Interviewer: How does an antibody grip a patch of cytochrome c where charged side chains, small hydrophobic spots and exposed backbone lie side by side?

The target, from Pseudomonadota, is: MRLKTHFCTTALIALSASLLACQEPAEPEAPVPGRWYTATQASSGEGLFQAHCASCHGDRAQGLAEDWRKTDADGNYPPPPLNGSAHAWHHPMAVLQRTIVNGGAPVSGVMPGFGETLSEAEVRAVIAYFQSLWADETYARWQEINAR

The starting antibody Fv is: VH: DVQLQESGPSLVKPSQTLSLTCSVTGDSLRNLAVSWIRKFPGNRLEYMGYVAAKNYTNYNPSLKSRISITRDTSKNQYYLDLNSVTTEDTATYYCANGGLYYWGQGTLVTVSA VL: DIVLTQSPATLSVTPGNSVSLSCRASQSIGDSLHWYQQKSHESPRLLIKYASTLESGIPSRFRGRGRGTRFRLSINSVETEDFGMYFCQQRKLFPFTFGGGTKLEIK

A model of the two together, with the target as the first chain:
């Protein structure tokens, strides 16, 4: 007897309880409209970004130098913005992931790899966070690049 | 989650190097970025700098010629060295995580002859 | 460096009354301003991030507002546990800088 599937034969009160019982198993969280990531991924990504990335890229991924395109006194480029105002949106997901895992990326040469520190899911959460800061137009351009 | 604890001498003589250790415990994140902040008498706070993964550092320009922040990942310890101290370096020294959510309790260092 | 100017330096208040503290930045920092509380013999505690977002576990009587160069921290119905130092901090540009602090004390 599948007692938990009898919601159709119960009174209105029992139907209400059955609807609550049918809703006890949480549905997977839907992505943010127009985005690949969920709000939970972006939120958990914010925490990871604060712990590992923000000291170099800024709390809102804005970059911490006044002009990220100019070298510092040592001839190195500063860590760039990741908020859509620089080059991050030019790279598909696989490249963004590989860059975080392996490090290296821009000519500045200072970004470490995080493959030993962050899981694949955590890397995706970090990307979700900084992509959540991108204007919809910038994200749409990235989506076209990513689909290729 | 993350706990930080400063340790080191409470008294340092002028012209010497102030050396402090930040010991980090907790299990949420490996390879944390750690910041050093100091509070002078009179309640002025100064962000000194940080060290991140692969020993990437960034220092307050006011301290760049005198400061070194390093780490030992095998011990989860982070070190502040401040060279050539004067009495104006008397302060309470804090370590904190990169986001400045978790702070150590602070340690008072007096620079006096 | 971005200079943050806090005023007043000291606020004396009777518990139950409300107060407002000011922080002014020497240049626009958008909403990249954070507020810390430091009680006697304690470490700084983050209260508000991004000018207006209350940190988890902070009572709702605390409220931050502002954008650009002018920011305020309000405490509705001050409680005895609220006395201490309050600092603003900017994280728009490195080096990060703090305001000079406001001491909230019992009247």
């Amino acid at each position: 007897m599948r007692l938990k599937t009898h919601f159709c034969t119960t009174a209105l009160i029992a139907l209400s309880a059955s609807l609550l019982a049918c809703q006890e198993p949480a549905e997977p969280e839907a992505p943010v409209p127009g985005r690949w990531y969920t709000a939970t991924q972006a939120s958990s990504g914010e925490g990871l970004f604060q712990a590992h990335c923000a000291s170099c890229h800024g709390d809102r991924a804005q970059g911490l130098a006044e002009d990220w395109r100019k070298t510092d006194a040592d001839g190195n480029y500063p860590p760039p913005p990741l908020n859509g105002s620089a080059h991050a949106w030019h790279h598909p997901m696989a490249v963004l992931q590989r860059t975080i895992v392996n490090g290296g990326a821009p000519v500045s040469g200072v970004m470490p790899g995080f493959g030993e520190t962050l899981s694949e899911a955590e890397v995706r959460a970090v990307i979700a966070y900084f992509q959540s800061l991108w204007a919809d137009e910038t994200y749409a351009r990235w989506q076209e690049i990513n689909a290729r | 989650d993350v706990q930080l604890q400063e340790s080191g001498p409470s008294l340092v003589k002028p012209s010497q190097t102030l050396s402090l250790t930040c010991s980090v415990t907790g299990d949420s994140l490996r390879n944390l970025a750690v910041s050093w902040i100091r509070k002078f008498p009179g309640n002025r706070l100064e962000y000194m700098g940080y060290v991140a993964a692969k020993n990437y550092t960034n220092y307050n320009p006011s301290l760049k010629s005198r400061i070194s922040i390093t780490r030992d990942t095998s011990k989860n310890q982070y070190y502040l060295d401040l060279n050539s101290v004067t009495t104006e370096d008397t302060a309470t020294y804090y370590c904190a995580n990169g986001g400045l959510y978790y702070w150590g309790q602070g340690t008072l260092v007096t620079v006096s002859a | 460096d971005i200079v943050l100017t806090q005023s007043p330096a000291t606020l004396s208040v009777t518990p139950g009354n409300s107060v407002s503290l000011s922080c002014r930045a020497s240049q626009s920092i958008g909403d990249s301003l954070h507020w810390y509380q430091q009680k006697s013999h304690e470490s700084p505690r983050l209260l508000i991030k991004y000018a207006s977002t209350l940190e988890s576990g902070i009572p709702s009587r605390f409220r931050g507002r502002g954008r650009g160069t002018r920011f305020r921290l309000s405490i509705n119905s001050v409680e005895t546990e609220d006395f201490g130092m309050y600092f603003c901090q900017q994280r728009k540009l490195f080096p990060f800088t703090f305001g000079g602090g406001t001491k909230l004390e019992i009247k």

Designer: It has to complement the charges and cover the hydrophobic spots without leaving buried polar groups unpaired. Every structure and outcome here is computed, not measured in an assay. Numbering is sequential along each chain, and antibody residues are marked heavy or light.

Interviewer: How does heavy L29F + light F94I change affinity?

Designer: It is predicted to lower it sharply. In the starting design, heavy L29 rests against target H52, and light F94 shares a backbone hydrogen bond with target L64. The mutant has no reliably modelled pose, so its contacts cannot tell us which mutation is responsible.

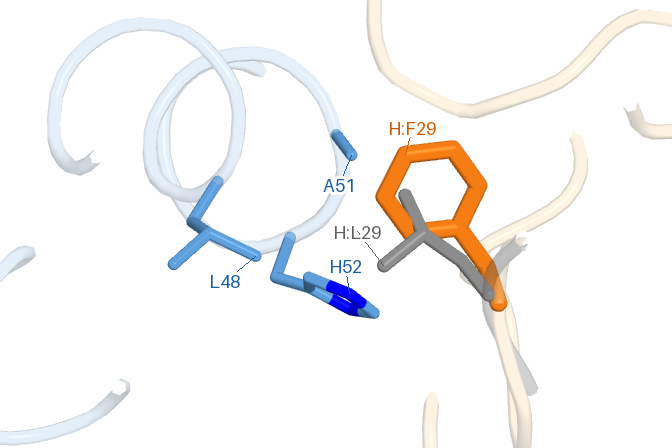
Heavy L29F is shown near target L48, A51 and H52, with the old side chain gray, the new one orange and target residues blue. Only one of the repeated predictions is pictured each time, with dashes for its possible hydrogen bonds; the text follows the consensus of the predictions, so the two can differ.

Interviewer: Is light F94L good or bad for binding?

Designer: Good, by the prediction, and it becomes the best design so far. Leucine keeps the backbone bond to target L64 and also packs against that residue, suggesting that it fits better than the flat ring. Elsewhere, heavy K54 reaches target M111, while heavy Y50 and Y56 lose contact with target S55 and C56, respectively.

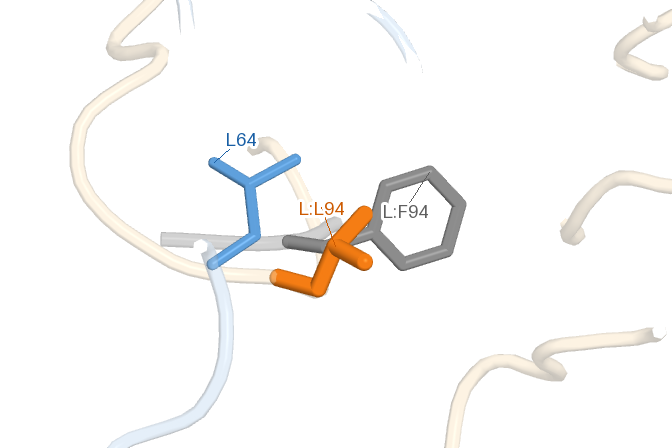
Light F94L is shown beside target L64.

Interviewer: Building on that, which way does heavy N58Y + light R91S + light L94Q take binding?

Designer: Steeply downward in the model. Light R91 normally forms a salt bridge with target D59, light L94 covers target L64, and heavy N58 has no steady partner. Removing that charge and making the leucine site polar could both be costly, but the mutant cannot be placed with confidence.

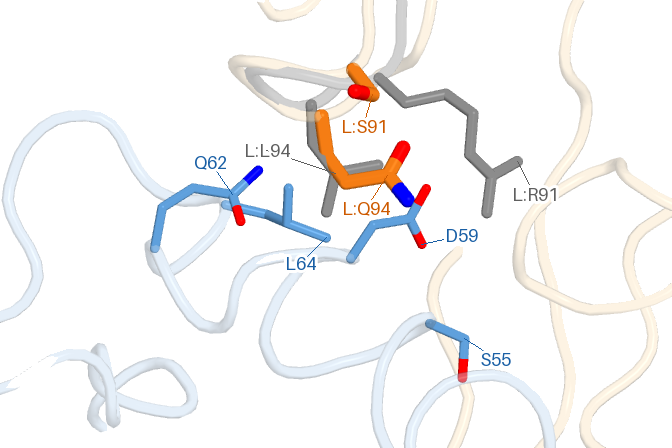
Light R91S + light L94Q are shown with target S55, D59, Q62 and L64.

Interviewer: What does heavy G99P + light G30D do to affinity?

Designer: It raises predicted affinity, and both mutations are kept. Heavy G99 only grazes target S55, and the proline grazes target Q50 too. Light position 30 has no steady contact either way, while heavy R30 gains packing on target E116. These small changes explain little, though proline may stiffen heavy CDR3 usefully.

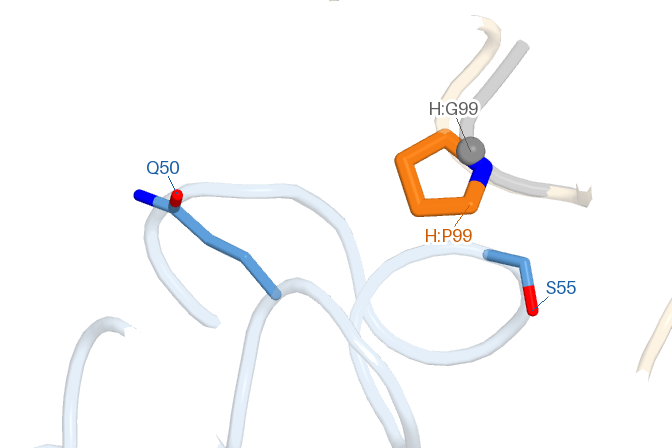
Heavy G99P is shown near target Q50 and S55.

Interviewer: Does heavy A33V + light D31G + light F96G help, hurt or do neither?

Designer: It hurts predicted binding. The valine fills out a faint contact with target S55. However, the glycines remove the salt bridge from light D31 to target R60 and the packing of light F96 on target L64, which probably outweighs that gain.

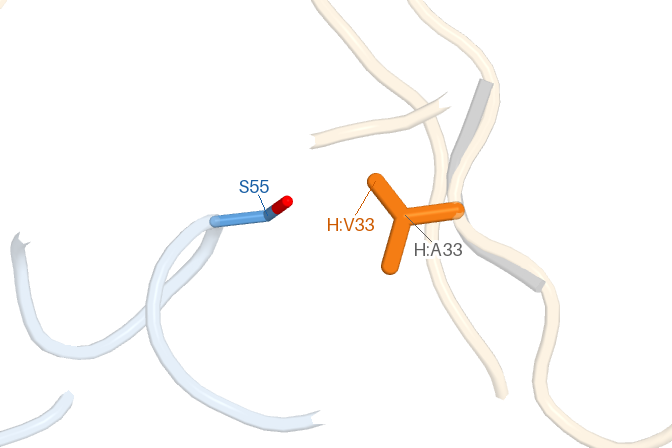
Heavy A33V is shown beside target S55.

Interviewer: Which direction does binding move with heavy L32P + light S32Y + light R91A?

Designer: Upward in the prediction, so all three join the best design so far. The pose shifts. Heavy P32 settles on target A51, where leucine had no steady contact, and light Y32 lies across target R60 and Q62, where serine only brushed the latter. Light A91 gives up the salt bridge to target D59 but keeps a backbone hydrogen bond to Q62. Heavy L29 and R30 also gain hydrogen bonds to target H52 and T117. No single mutation can take the credit.

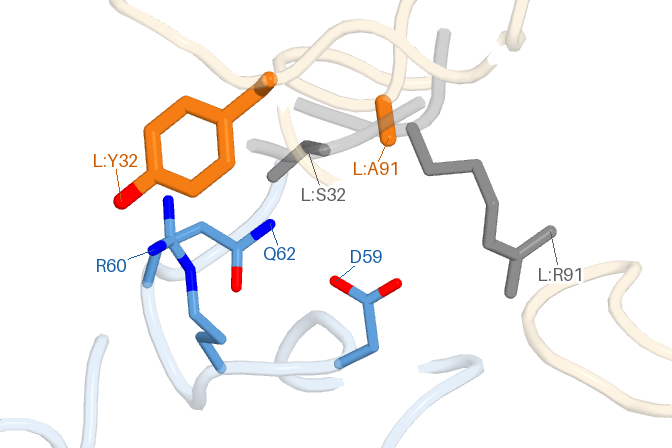
Light R91A + light S32Y are shown with target D59, R60 and Q62.

Interviewer: How does light K92F + light F96W change affinity?

Designer: It is expected to lower it greatly. Light position 92 still skims target G63 and L64, and tryptophan packs on L64 as phenylalanine does. Heavy P99 loses its contact with target D59. The larger ring may crowd its neighbours, but the contacts do not explain so large a drop.

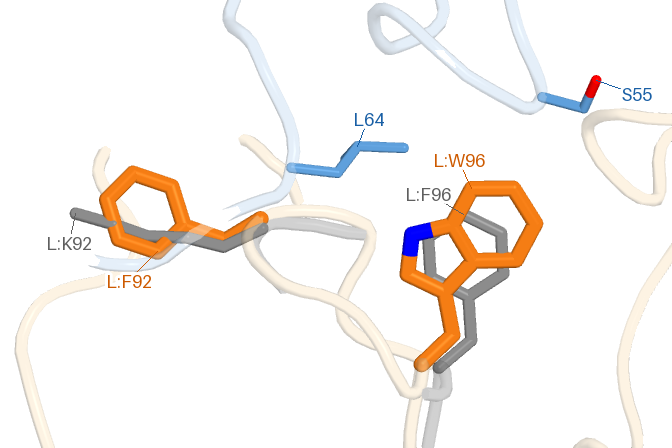
Light F96W + light K92F are shown near target S55 and L64.

Interviewer: Is heavy L29A good or bad?

Designer: Neither, as predicted binding is about the same, and leucine stays. Heavy L29 packs against target L48 and A51 and makes a backbone hydrogen bond to H52. Alanine holds none of these steadily, so they appear dispensable here.

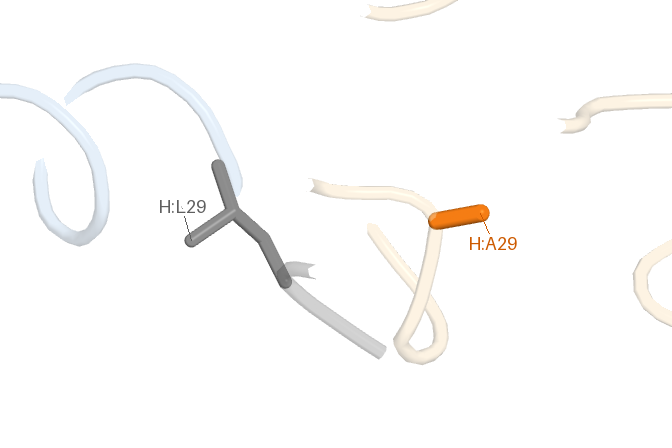
Heavy L29A is shown with the old binder laid onto the new pose and no target residue close enough to draw.

Interviewer: For heavy L29I + heavy P32L + light D31M, what is the direction of any change?

Designer: Modelled binding falls a long way. Heavy I29 loses the leucine's contacts, and heavy L32 scarcely reaches target A51, which also loses its backbone bond with heavy A33. Methionine touches target R60 but cannot pair with its charge, and heavy R30 lets go of target T117 and E122. Since heavy position 29 tolerates alanine, the proline and aspartate are the likelier losses, though isoleucine's branching could also disturb the loop.

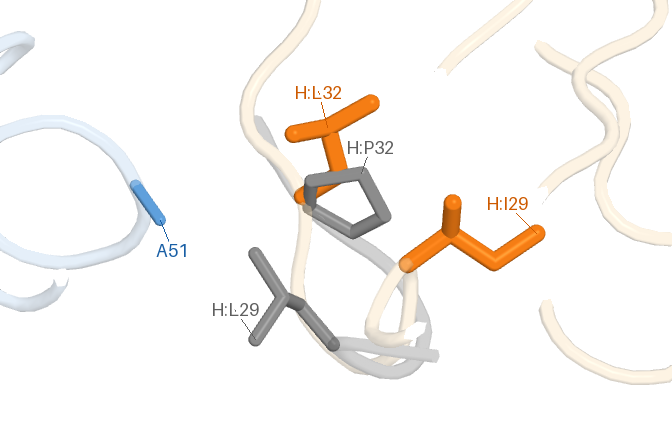
Heavy L29I + heavy P32L are shown near target A51, with the old binder laid onto the new pose.

Interviewer: What does heavy G98T + light D31N + light K92Y do to affinity?

Designer: It reduces predicted affinity substantially. Asparagine is about the size of aspartate but uncharged, and the salt bridge to target R60 disappears. Threonine presses on target S55, which glycine only grazes, while neighbouring heavy P99 comes off target A54 and D59, perhaps because the loop is displaced. Light position 92 remains marginal.

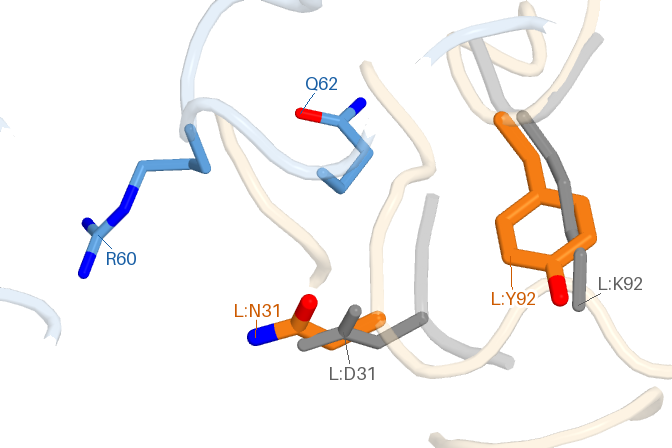
Light K92Y + light D31N are shown with target R60 and Q62.

Interviewer: How would you rate light Y32A: helpful, harmful or neutral?

Designer: Neutral in the prediction, so tyrosine stays. Its packing on target R60 and Q62 vanishes, along with hydrogen bonds from light H34 and A91, while light Y50 gains one to target Q62. The ring seems unnecessary for maintaining the earlier improvement.

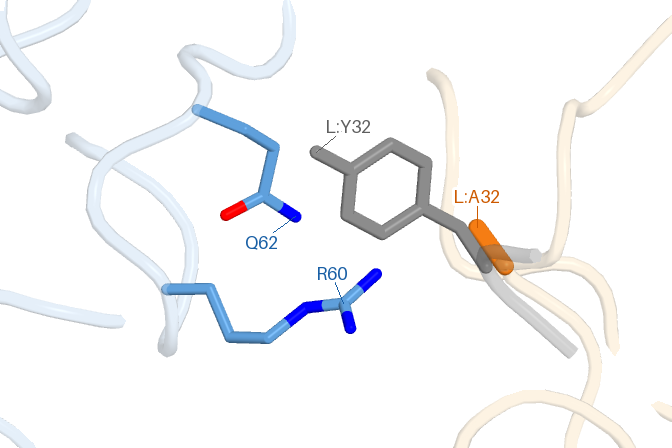
Light Y32A is shown beside target R60 and Q62.

Interviewer: Which way does binding move with heavy Y50D + light L93F?

Designer: Far downward, as computed. Heavy Y50 covers target S55 and C56, whereas aspartate hardly reaches S55. Light F93 keeps the leucine's contacts with target A65 and E66. The likelier cause is therefore replacing a broad ring with a short, charged group that is costly to bury.

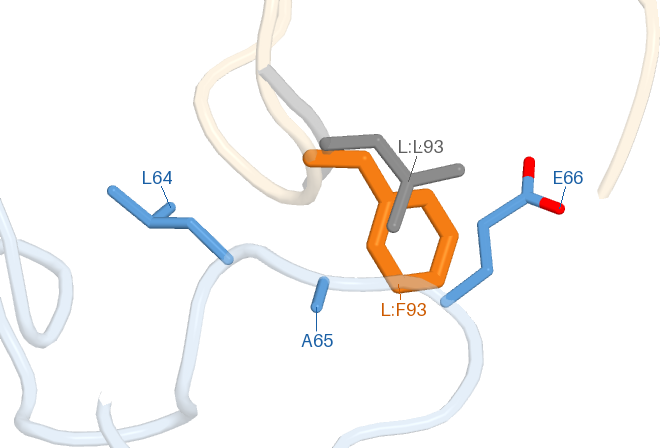
Light L93F is shown with target L64, A65 and E66.

Interviewer: How does heavy A33I + heavy A52F affect affinity?

Designer: It is predicted to lower it severely. Both larger residues gain contacts: isoleucine keeps the backbone bond to target A51 and adds H52 and S55, while phenylalanine reaches target P112 and F114. But heavy A53 loses both of those last partners, and heavy K54 loses P112. The added bulk seems to displace existing packing.

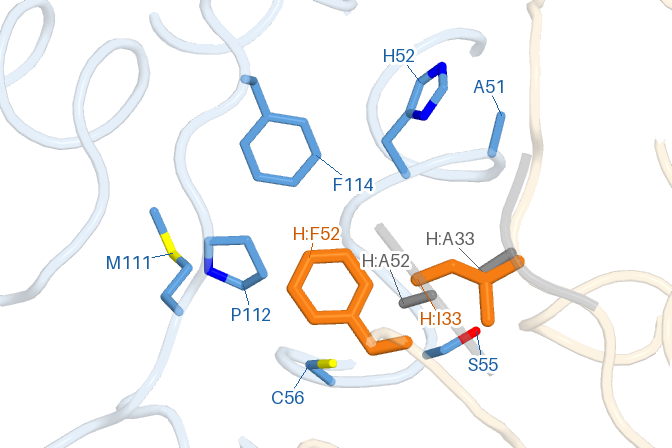
Heavy A33I + heavy A52F are shown among target A51, H52, S55, P112 and F114.

Interviewer: Good or bad: heavy N31T + heavy Y101H + light F96V?

Designer: Very bad for predicted binding. Heavy Y101 packs against target Q50 and D59 and hydrogen bonds to D59, while the shorter histidine only skims them. Valine loses the hold of light F96 on target L64, and heavy position 31 stays peripheral. Shortened reach at the two aromatic sites is a plausible cause.

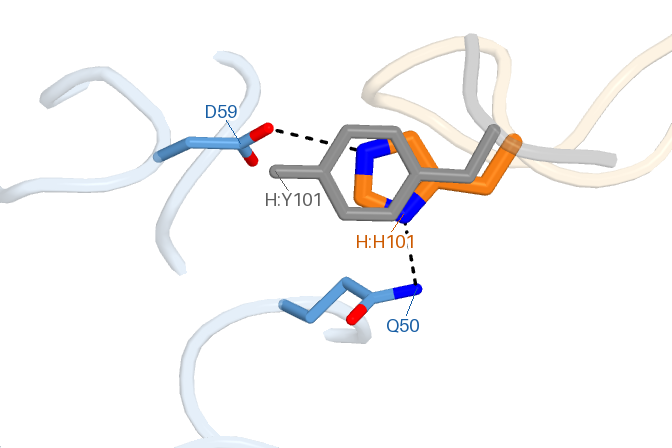
Heavy Y101H is shown near target Q50 and D59.

Interviewer: In which direction, if any, does heavy A52L + heavy Y56K + light Y50F shift binding?

Designer: Downward in the model. Heavy Y56 spans target C56, V110 and P112, but lysine keeps only P112, which heavy L52 now touches too. Light F50 still lies against target D59 and R60 but lacks the hydroxyl that bonds to D59. Either tyrosine could matter.

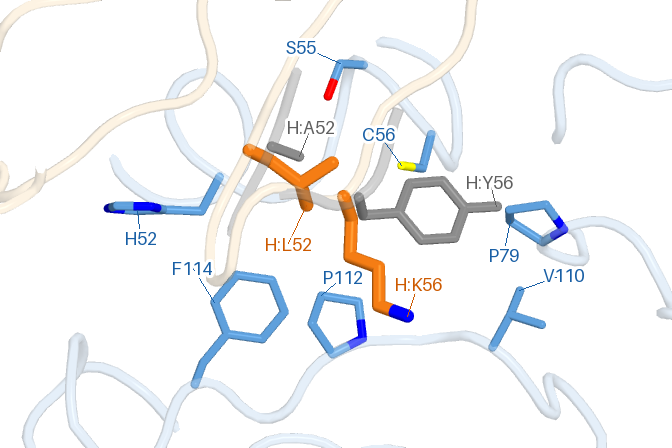
Heavy Y56K + heavy A52L are shown with target S55, C56, V110 and P112.

Interviewer: What does light L94G + light F96I do to affinity?

Designer: It reduces computed affinity. Glycine preserves the backbone bond to target L64, but both positions stop packing against that residue. The hydrogen bond alone seems insufficient without hydrophobic cover around it.

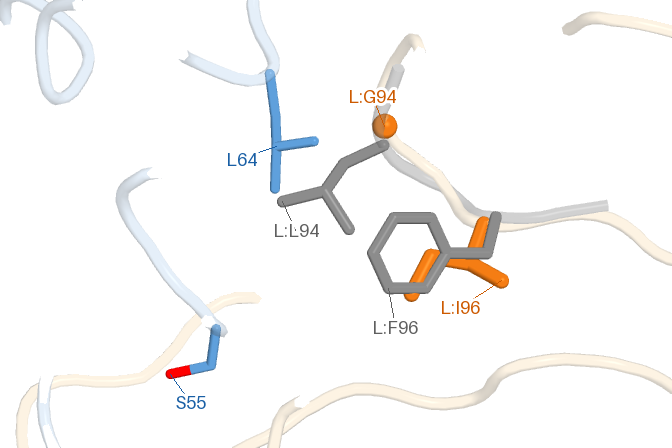
Light L94G + light F96I are shown near target S55 and L64.

Interviewer: Does heavy Y50L + heavy Y56W help, hurt or leave things level?

Designer: It hurts predicted binding badly. Leucine keeps target S55 but loses C56, while tryptophan keeps target C56 but loses V110 and P112. This surface appears to need the tyrosines' shape more than hydrophobicity as such.

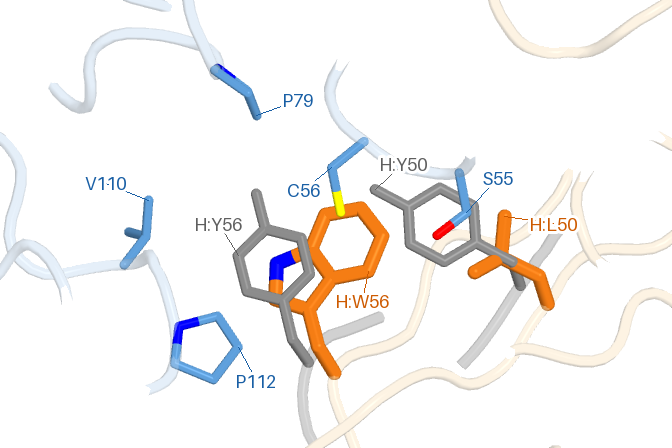
Heavy Y56W + heavy Y50L are shown with target S55, C56, P79, V110 and P112.

Interviewer: Which design comes out best overall?

Designer: The one carrying heavy L32P + heavy G99P + light G30D + light S32Y + light R91A + light F94L. It is predicted to bind far better than the start, with a confidently modelled interface.

Its sequence is: VH: DVQLQESGPSLVKPSQTLSLTCSVTGDSLRNPAVSWIRKFPGNRLEYMGYVAAKNYTNYNPSLKSRISITRDTSKNQYYLDLNSVTTEDTATYYCANGPLYYWGQGTLVTVSA VL: DIVLTQSPATLSVTPGNSVSLSCRASQSIDDYLHWYQQKSHESPRLLIKYASTLESGIPSRFRGRGRGTRFRLSINSVETEDFGMYFCQQAKLLPFTFGGGTKLEIK

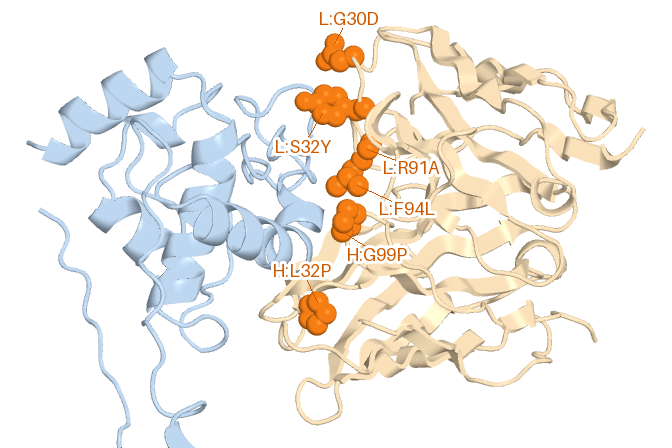
The final complex is shown with the target pale blue, the binder pale orange and side chains that differ from the start as orange spheres.

Interviewer: So what does this target want from a binder?

Designer: The predictions favor hydrophobic cover for target L64, from leucine at light 94 and phenylalanine at light 96. That leucine is the only improvement isolated by a single mutation, so the other preferences are inferred from combinations.

At target D59 and R60, they favor complementary polar groups: light D31 pairing with the arginine, and heavy Y101 and light Y50 offering hydroxyls to the aspartate. Across target S55, C56, V110 and P112, they favor tyrosines at heavy 50 and 56. Prolines at heavy 32 and 99 accompany gains and sit against target A51 and against Q50, A54 and D59, respectively.

Heavy L29 and light Y32 can each become alanine at little predicted cost, so a visible contact need not be an important one. The predictions argue against removing the charge at light 31, resizing light F96, or adding bulk at heavy 33, 52 and 98, where new contacts repeatedly come with losses elsewhere.